The starting design is a 69-residue minibinder for which no convincing position on its target is predicted. That target is a protein from Caldicellulosiruptor containing a McjB C-terminal domain, named after the enzyme that processes microcin J25, and the sequence used may cover only one domain. All structures and binding outcomes here come from computation, and none has been measured.

Target: MIMGIFYILVLYKFANLQKVVEYIKRKSKKNKELTDIIQVAEKCCKIIDNNFIFEKLKLTCLKRSLILFYLCSNYKGKVSLVIGFRCEKTENHKKILGHAWIEIDDIPMFERGNVQQIYKKAYIYTI

Starting design: QNYIKYIKELVEELIEYLAEVSGLSVKEVKKILKEKKLSDKDVINIFIKEMDKHGHMFELDELADKLLN

A model of the two together, with the target as the first chain:
């Protein structure tokens, strides 16, 4: 599991997003129940969402989502990697906000807010 | 795959934002992207790369500069 996470991050660094998600799909066994994958993914979030660890590992929301996508990839139901955007006006600037998350059975997981209502989906990959 | 259909619609919306921030028409933005040979997938991949590079939030004119200049 830890070695698989390391490989996913290395593959992303030296290749591209598409190769990473296709690798995860190929390794997906689709043999785990929802409770099994949630328990593992929640433990991972507690570790990697620590500000010190997140910064030390140079994580981003995309890399966080790839780790979670990998950890949940053996779920027998639907798992999706989702990337979205929105445009926001501040007083002096127009900003684009991007976010990546995963969805399990079309429900955003391990997120604090209503990401489906906030962001327009630009990329979806489902296993 | 279903995500390919949605990419086209979403790229159109992103193009509207790029036009607004650049002071160009949608047609002018599309012309530039075509001249640079940037497909819809290329546009989304560049967006994803900029998002990953800058974190959650970055300036829309930075994205416009990367795509249009």
């Amino acid at each position: 599991m830890i070695m698989g996470i390391f490989y996913i991050l290395v593959l992303y660094k030296f290749a591209n997003l598409q190769k990473v998600v296709e690798y995860i799909k190929r390794k997906s066994k689709k043999n785990k129940e929802l409770t099994d994958i949630i328990q593992v993914a929640e433990k991972c979030c507690k570790i990697i969402d620590n500000n010190f660890i997140f910064e030390k590992l140079k994580l981003t929301c995309l890399k966080r989502s790839l780790i979670l996508f990998y950890l949940c990839s053996n779920y027998k139901g639907k798992v999706s990697l989702v990337i979205g955007f929105r445009c926001e006006k501040t007083e002096n600037h127009k900003k684009i906000l991007g976010h990546a998350w995963i969805e399990i059975d079309d429900i955003p997981m391990f997120e604090r807010g209503n990401v489906q209502q906030i962001y327009k989906k630009a990329y979806i990959y489902t296993i | 795959q279903n995500y390919i259909k949605y990419i086209k619609e979403l790229v159109e919306e992103l193009i509207e934002y790029l036009a607004e921030v650049s002071g160009l028409s949608v047609k002018e933005v599309k012309k530039i992207l075509k001249e640079k040979k940037l497909s819809d997938k290329d546009v989304i991949n560049i967006f994803i790369k900029e998002m990953d590079k800058h974190g959650h939030m970055f300036e829309l004119d930075e994205l416009a500069d990367k795509l249009l200049n």

The mutant M51R/H56L is a poorer predicted binder than the start. It puts a charge in place of methionine in the binder's third helix and a hydrophobic leucine in place of a loop histidine. Neither design docks reliably, so no contact explains the difference.

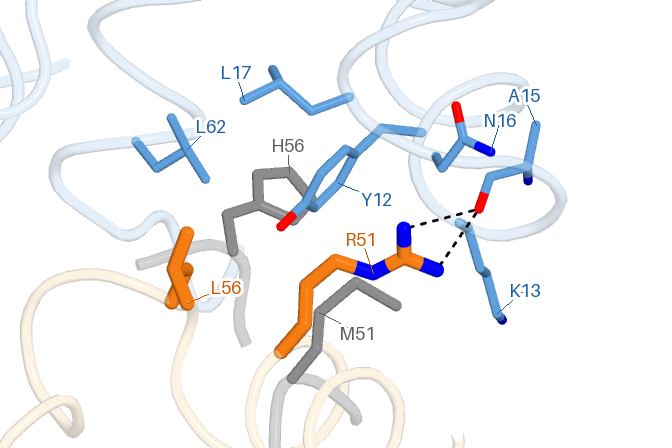
M51R/H56L near the target's Tyr12, Leu17 and Leu62, with the old binder laid onto the new pose, old side chains gray, new ones orange and target residues blue. The close-ups each come from a single predicted structure, whose polar contacts are dashed; the discussion ignores those that don't recur across predictions.

With Y3N, the modelled interface improves, giving a new best design so far. The binder now takes up a defined position, although Asn3, in its N-terminal loop, only grazes the target's Ile124. Removing the bulky ring may let this end settle beside the target's strand.

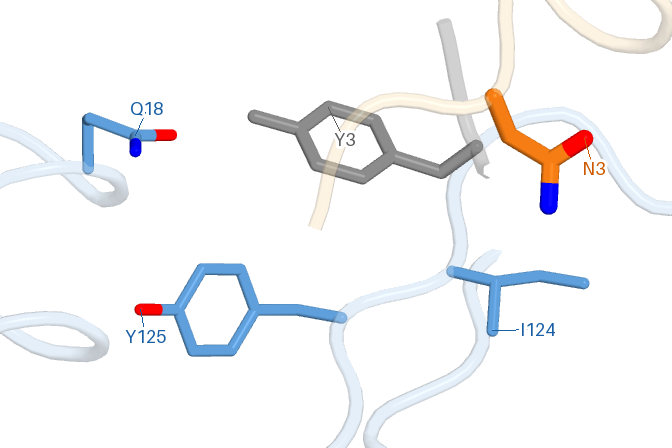
Y3N with the target's Gln18, Ile124 and Tyr125.

E20D/M51T comes out behind in the prediction, and the docking becomes uncertain. Glu20, in the first helix, had formed a salt bridge with the target's Lys94, while Met51 lay against the target's Ile83, Gly98 and His99. Both replacements are shorter, and either could fall short of its partners.

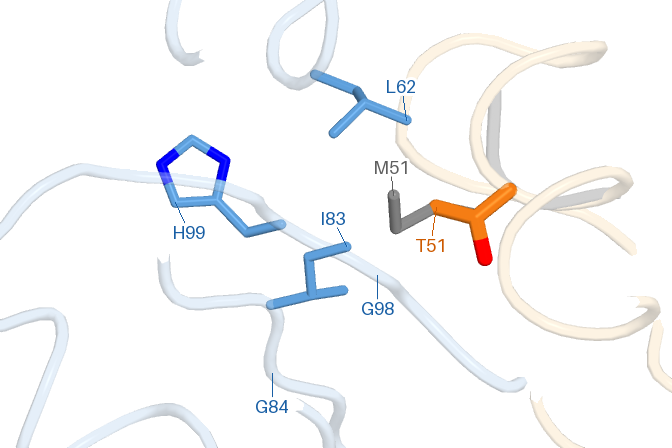
M51T with the target's Ile83, Gly98 and His99.

F47W leaves the modelled interface about level and is not kept. Phe47, in the third helix, rests on the target's Phe85 and Ile96, and tryptophan also reaches Ile83 and Gly98. Meanwhile the binder's Glu13 trades the target's Lys120 for Lys94. The larger ring fits, but its extra contact brings no net benefit.

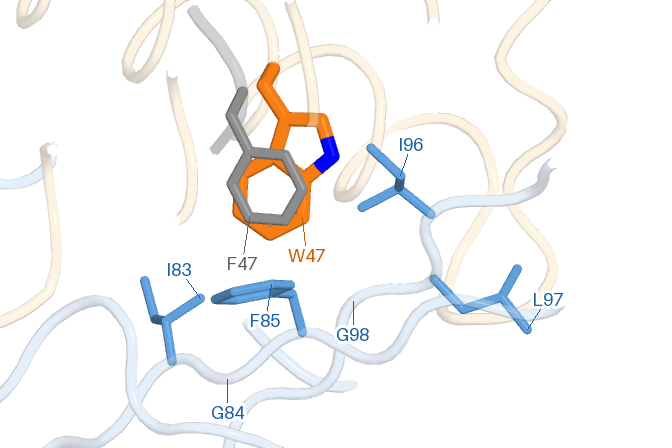
F47W with the target's Ile83, Phe85, Ile96 and Gly98.

Under E13K, the modelled interface deteriorates and no dependable pose remains. Glu13, on the first helix, had touched the target's Phe85 and paired with its Lys120. Reversing the charge probably turns that attraction into repulsion.

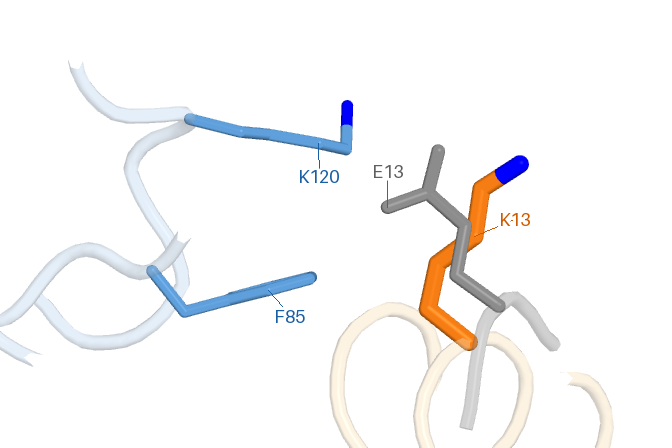
E13K with the target's Phe85 and Lys120.

The mutant Y17E/M51R is a far poorer predicted binder, again without a settled position. Tyr17, in the first helix, had leaned on the target's Lys94 and hydrogen-bonded to its backbone. Arginine at 51 brings a charge to the largely nonpolar patch around the target's Ile83, a plausible cost that cannot be separated from the loss of the tyrosine.

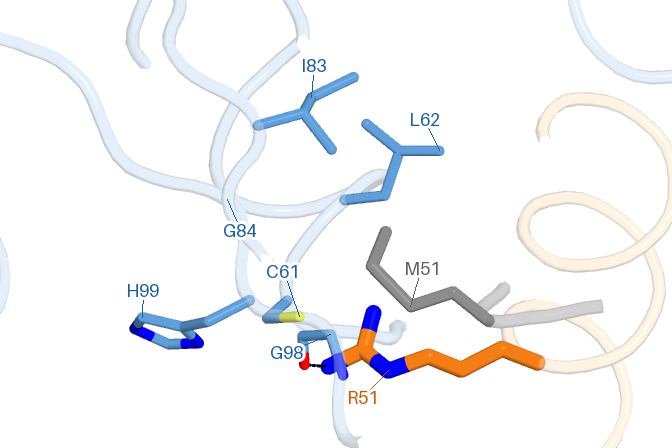
M51R with the target's Leu62, Ile83, Gly98 and His99.

E9D/H56L falls behind in the prediction and also loses its defined pose. The binder's Glu9 had lain against the target's Lys120, and His56 had made a backbone hydrogen bond with the target's Gly98. Leucine could in principle keep that bond, so the contacts do not reveal which substitution matters.

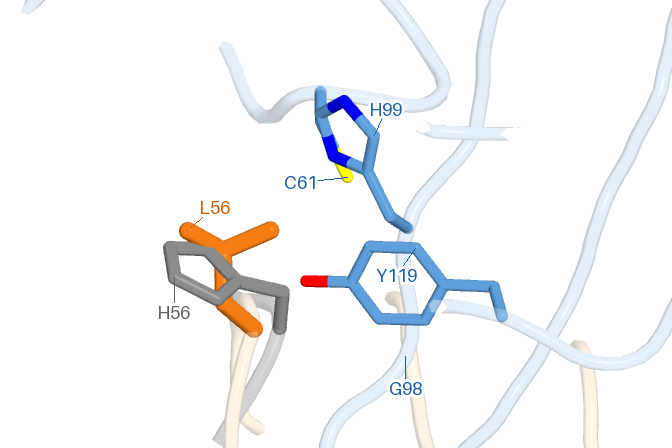
H56L with the target's Cys61, Gly98 and His99.

With L10F, the modelled interface improves greatly, and this becomes the best design so far. Phenylalanine, on the first helix, meets the same target residues as leucine did, Phe85 and Ala122, and its broad ring probably fills the space between them better. The binder's Gln1 and Leu60 gain hydrogen bonds to the backbone of the target's Thr126 and Lys94, respectively, while Tyr17 loses its bond to Lys94.

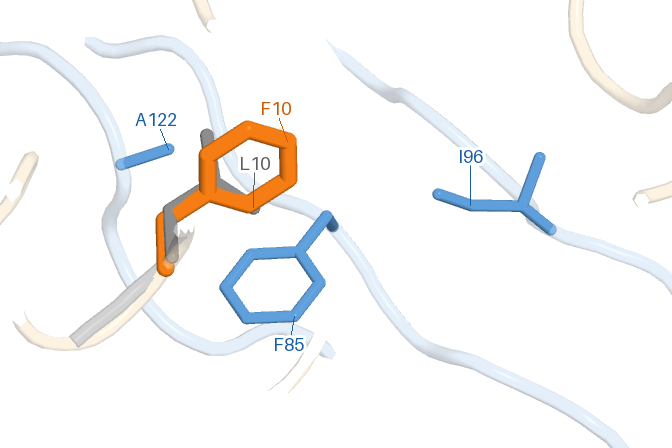
L10F with the target's Phe85, Ile96 and Ala122.

I4M/K41L/M57Q/L60I comes out ahead in the prediction, and all four substitutions are carried forward. Leu41, in the third helix, packs against the target's Gln18, where lysine had no lasting contact. Met4 stays clear of the target, Gln57 keeps the contacts with the target's Lys95 and Leu97, and Ile60 keeps those with Lys94 through Ile96. The binder's Asn2 also gains hydrogen bonds to the target's Gln18 and Tyr123. Leu41 is a plausible contributor, but its effect is not isolated.

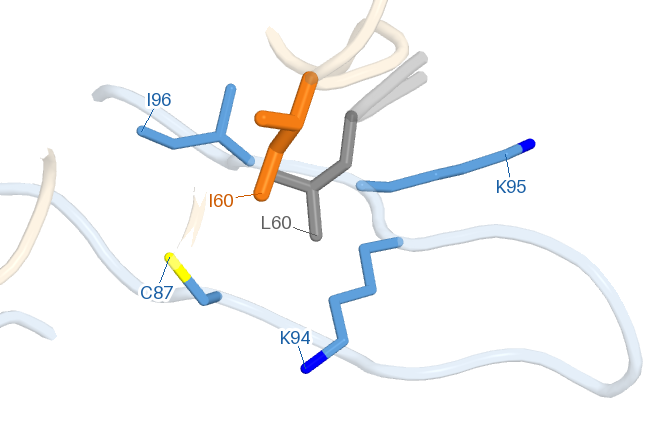
L60I with the target's Lys94, Lys95 and Ile96.

Y6A/E13R makes a much poorer predicted binder. Tyr6, in the first helix, had covered the target's Lys121, Ala122 and Ile124, whereas alanine scarcely reaches Ala122. Arg13 bonds to the backbone of the target's Lys121 but gives up the salt bridge with Lys120. Lost packing and lost charge pairing may both contribute.

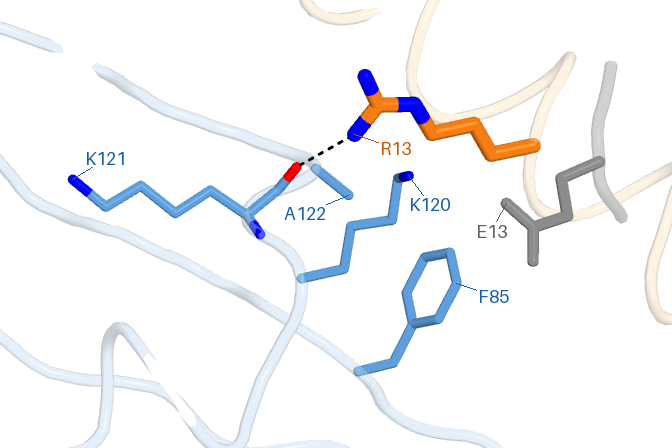
E13R with the target's Phe85, Lys120 and Lys121.

The modelled interface deteriorates with L41K/Q57F/E59L. Restoring lysine at 41 removes the packing on the target's Gln18. In the binder's strand, Phe57 finds only the partners glutamine already had, while Leu59 keeps the target's His93 but loses glutamate's salt bridge and packing with Lys95. The more hydrophobic strand does not appear to repay these losses.

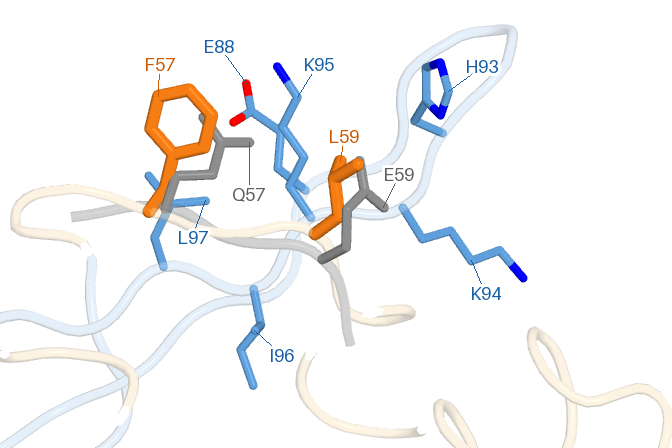
Q57F/E59L with the target's His93, Lys95 and Leu97.

E20W/K49I/F58Q comes out far behind in the prediction, and the binder shifts on the target. Trp20 still touches the target's Lys94 but cannot pair with its charge. Ile49 lacks the hydrogen bonds that lysine made to the backbone of the target's Tyr12 and Ala15. Gln58 loses both the packing and the backbone bond that phenylalanine had with the target's Ile96, suggesting that the ring helps hold the binder's strand in place.

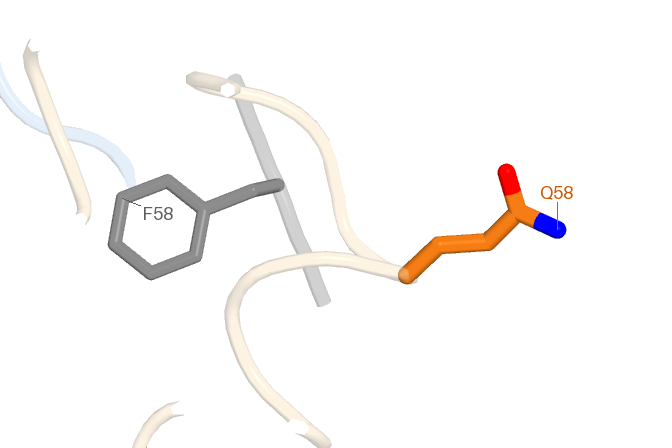
F58Q, with the old binder laid onto the new pose and no target residue close enough to be drawn.

The mutant Y17D/F47A is a better predicted binder and takes over as the best design so far. Where tyrosine lay against the target's Cys87 and Lys94, Asp17 forms a salt bridge with Lys94, replacing the one from the binder's Glu20. Ala47 withdraws from the target's Phe85 and Ile96, but Met51 now reaches Phe85, and the binder's Asp52 gains a hydrogen bond to the target's Tyr12. Either substitution could be responsible, though a ring at 47 is evidently dispensable here.

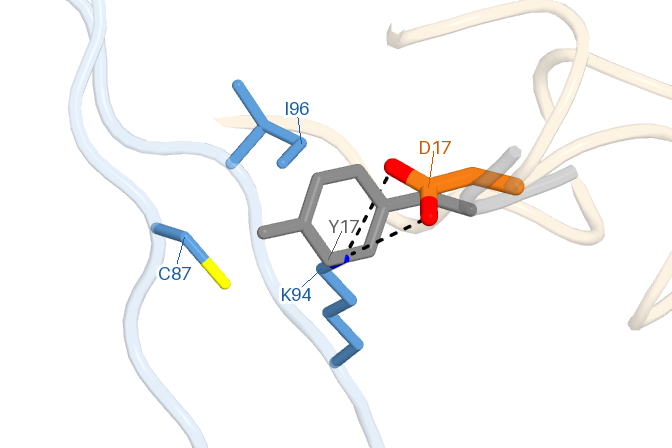
Y17D with the target's Cys87, Lys94 and Ile96.

I7S causes the modelled interface to deteriorate. Serine keeps the first helix's backbone hydrogen bond with the target's Ala122 but loses isoleucine's packing on Tyr123, and the binder's Gln1 and Asn2 lose hydrogen bonds too. A hydrophobic side chain here seems to steady the whole N-terminal end.

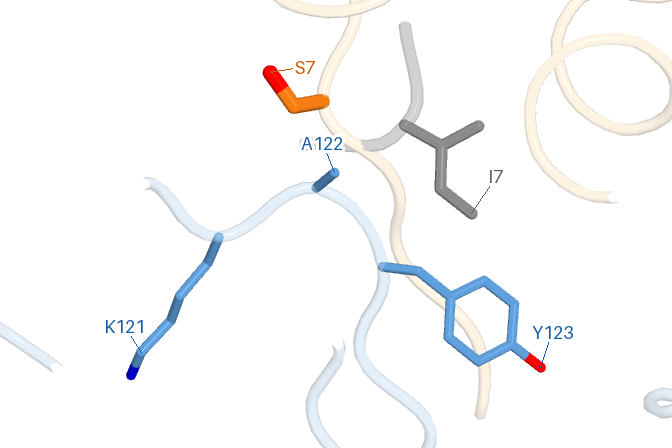
I7S with the target's Ala122 and Tyr123.

M51H/D52W drops far behind in the prediction, with no reliable docking. Met51 had packed on the target's Ile83, Phe85 and Gly98. Asp52, beside it in the third helix, had hydrogen-bonded to the target's Tyr12 and Thr60 and formed a salt bridge with Lys63. A bulky, neutral tryptophan is ill suited to that network, and histidine is stiffer and more polar than methionine.

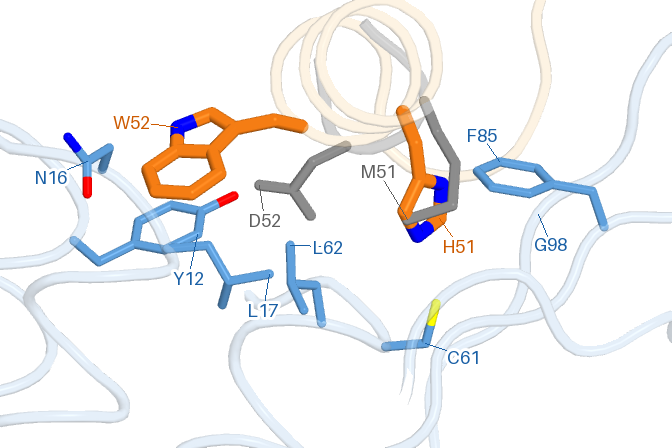
D52W/M51H with the target's Tyr12, Leu62, Phe85 and Gly98.

H56F yields a poorer predicted binder. Phenylalanine keeps the loop's backbone bond with the target's Gly98 and touches more of the target, including Leu62, Ile83 and His99. However, histidine's hydrogen bond to the backbone of the target's Cys61 disappears, and the binder's Met51 loses Ile83. The ring may be crowding out a neighbour's packing.

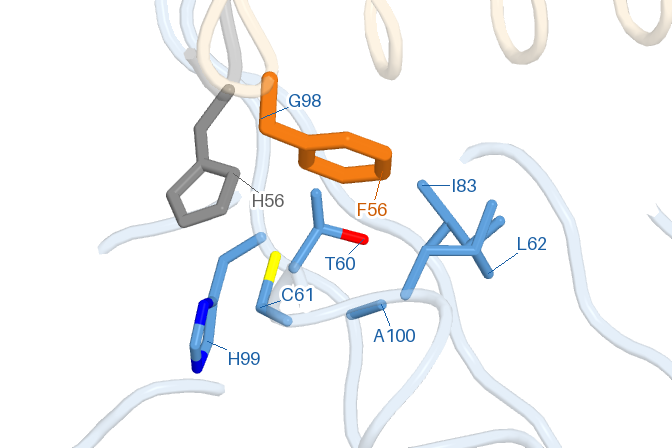
H56F with the target's Cys61, Leu62, Ile83, Gly98 and His99.

With Y6V/E13D/I48F/D52W, the modelled interface deteriorates sharply. Val6 and Phe48 retain their predecessors' partners, and Asp13 still pairs with the target's Lys120. The clearest local loss is at 52, where tryptophan packs on the target's Thr60 and Leu62 but makes none of aspartate's polar bonds. The binder's Ile7 also loses its backbone bond with the target's Ala122, so the damage may have several sources.

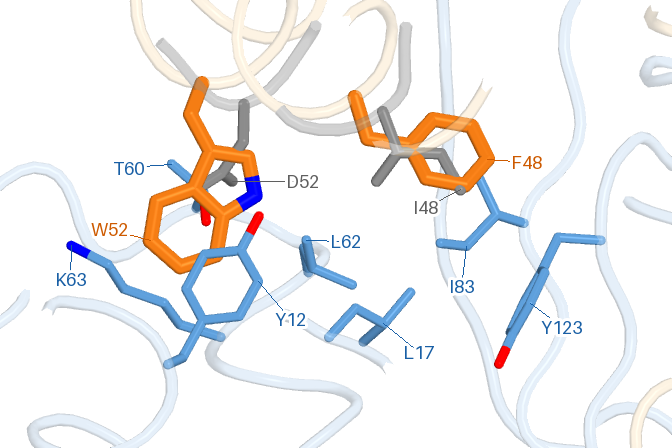
D52W/I48F with the target's Tyr12, Leu17, Thr60, Lys63 and Tyr123.

N45L/H56G/E59Y comes out ahead in the prediction and is kept. Leu45, in the third helix, packs on the target's Leu17 and Gln18, which asparagine only brushed. Tyr59 likewise lies against the target's His93 and Lys95, where glutamate had come to make only faint contact. Gly56 gives up the target's Cys61 but preserves the backbone bond with Gly98. Firmer packing and an uncrowded loop could each help.

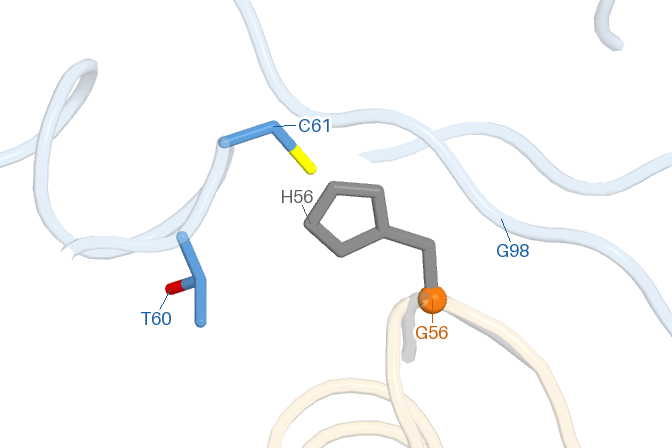
H56G with the target's Thr60, Cys61 and Gly98.

E13W/M51L/D52S is a far poorer predicted binder. Trp13 exchanges the salt bridge with the target's Lys120 for packing on Cys87 and Ile96, and Leu51 no longer reaches the target's Ile83. Ser52 keeps the hydrogen bond to the target's Tyr12 but loses Thr60, Leu62 and Lys63. Removing both acidic side chains probably costs more than the new packing returns.

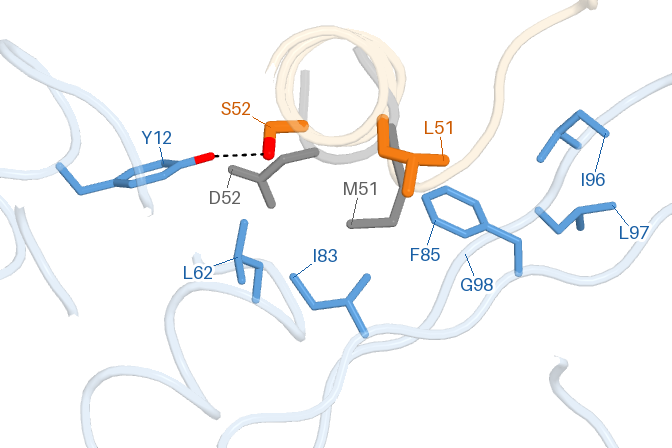
M51L/D52S with the target's Tyr12, Leu62, Ile83 and Phe85.

The best design overall is therefore Y3N/I4M/K41L/N45L/L10F/Y17D/F47A/H56G/M57Q/E59Y/L60I. It is a far better predicted binder than the start, and its interface is modelled with confidence.

Final design: QNNMKYIKEFVEELIEDLAEVSGLSVKEVKKILKEKKLSDLDVILIAIKEMDKHGGQFYIDELADKLLN

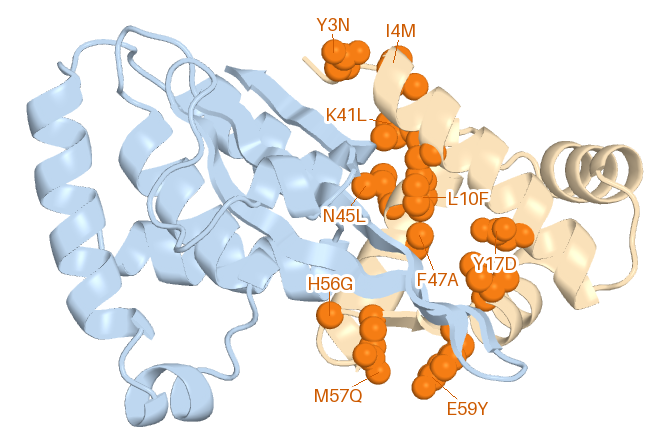
The whole final complex, with the target pale blue, the binder pale orange and the side chains that differ from the start as orange spheres.

Against this target, the predictions favor a binder that bonds to exposed backbone in two regions and packs hydrophobic side chains between them. The binder's Gln1, Asn3 and Ile7 pair with the target's strand from Ala122 to Thr126, while Gly56, Phe58 and Ile60 pair with its Gly98, Ile96 and Lys94. Single substitutions give the firmest guidance, favoring asparagine over tyrosine at binder position 3, phenylalanine over leucine at 10 and isoleucine over serine at 7.

The other preferences rest largely on combined substitutions and modelled contacts. They point to rings at binder positions 6, 58 and 59, aliphatic side chains at 41, 44, 45 and 48, and a flexible methionine at 51 against the target's Ile83 and Phe85. Acidic residues at 13, 17 and 52 meet the target's Lys120, Lys94 and Lys63, with Asp52 also bonding to Tyr12 and Thr60. The predictions argue against a positive charge at 13, against replacing Met51 or Asp52, and against hydrophobic bulk at 56, where touching more of the target makes for a poorer modelled interface.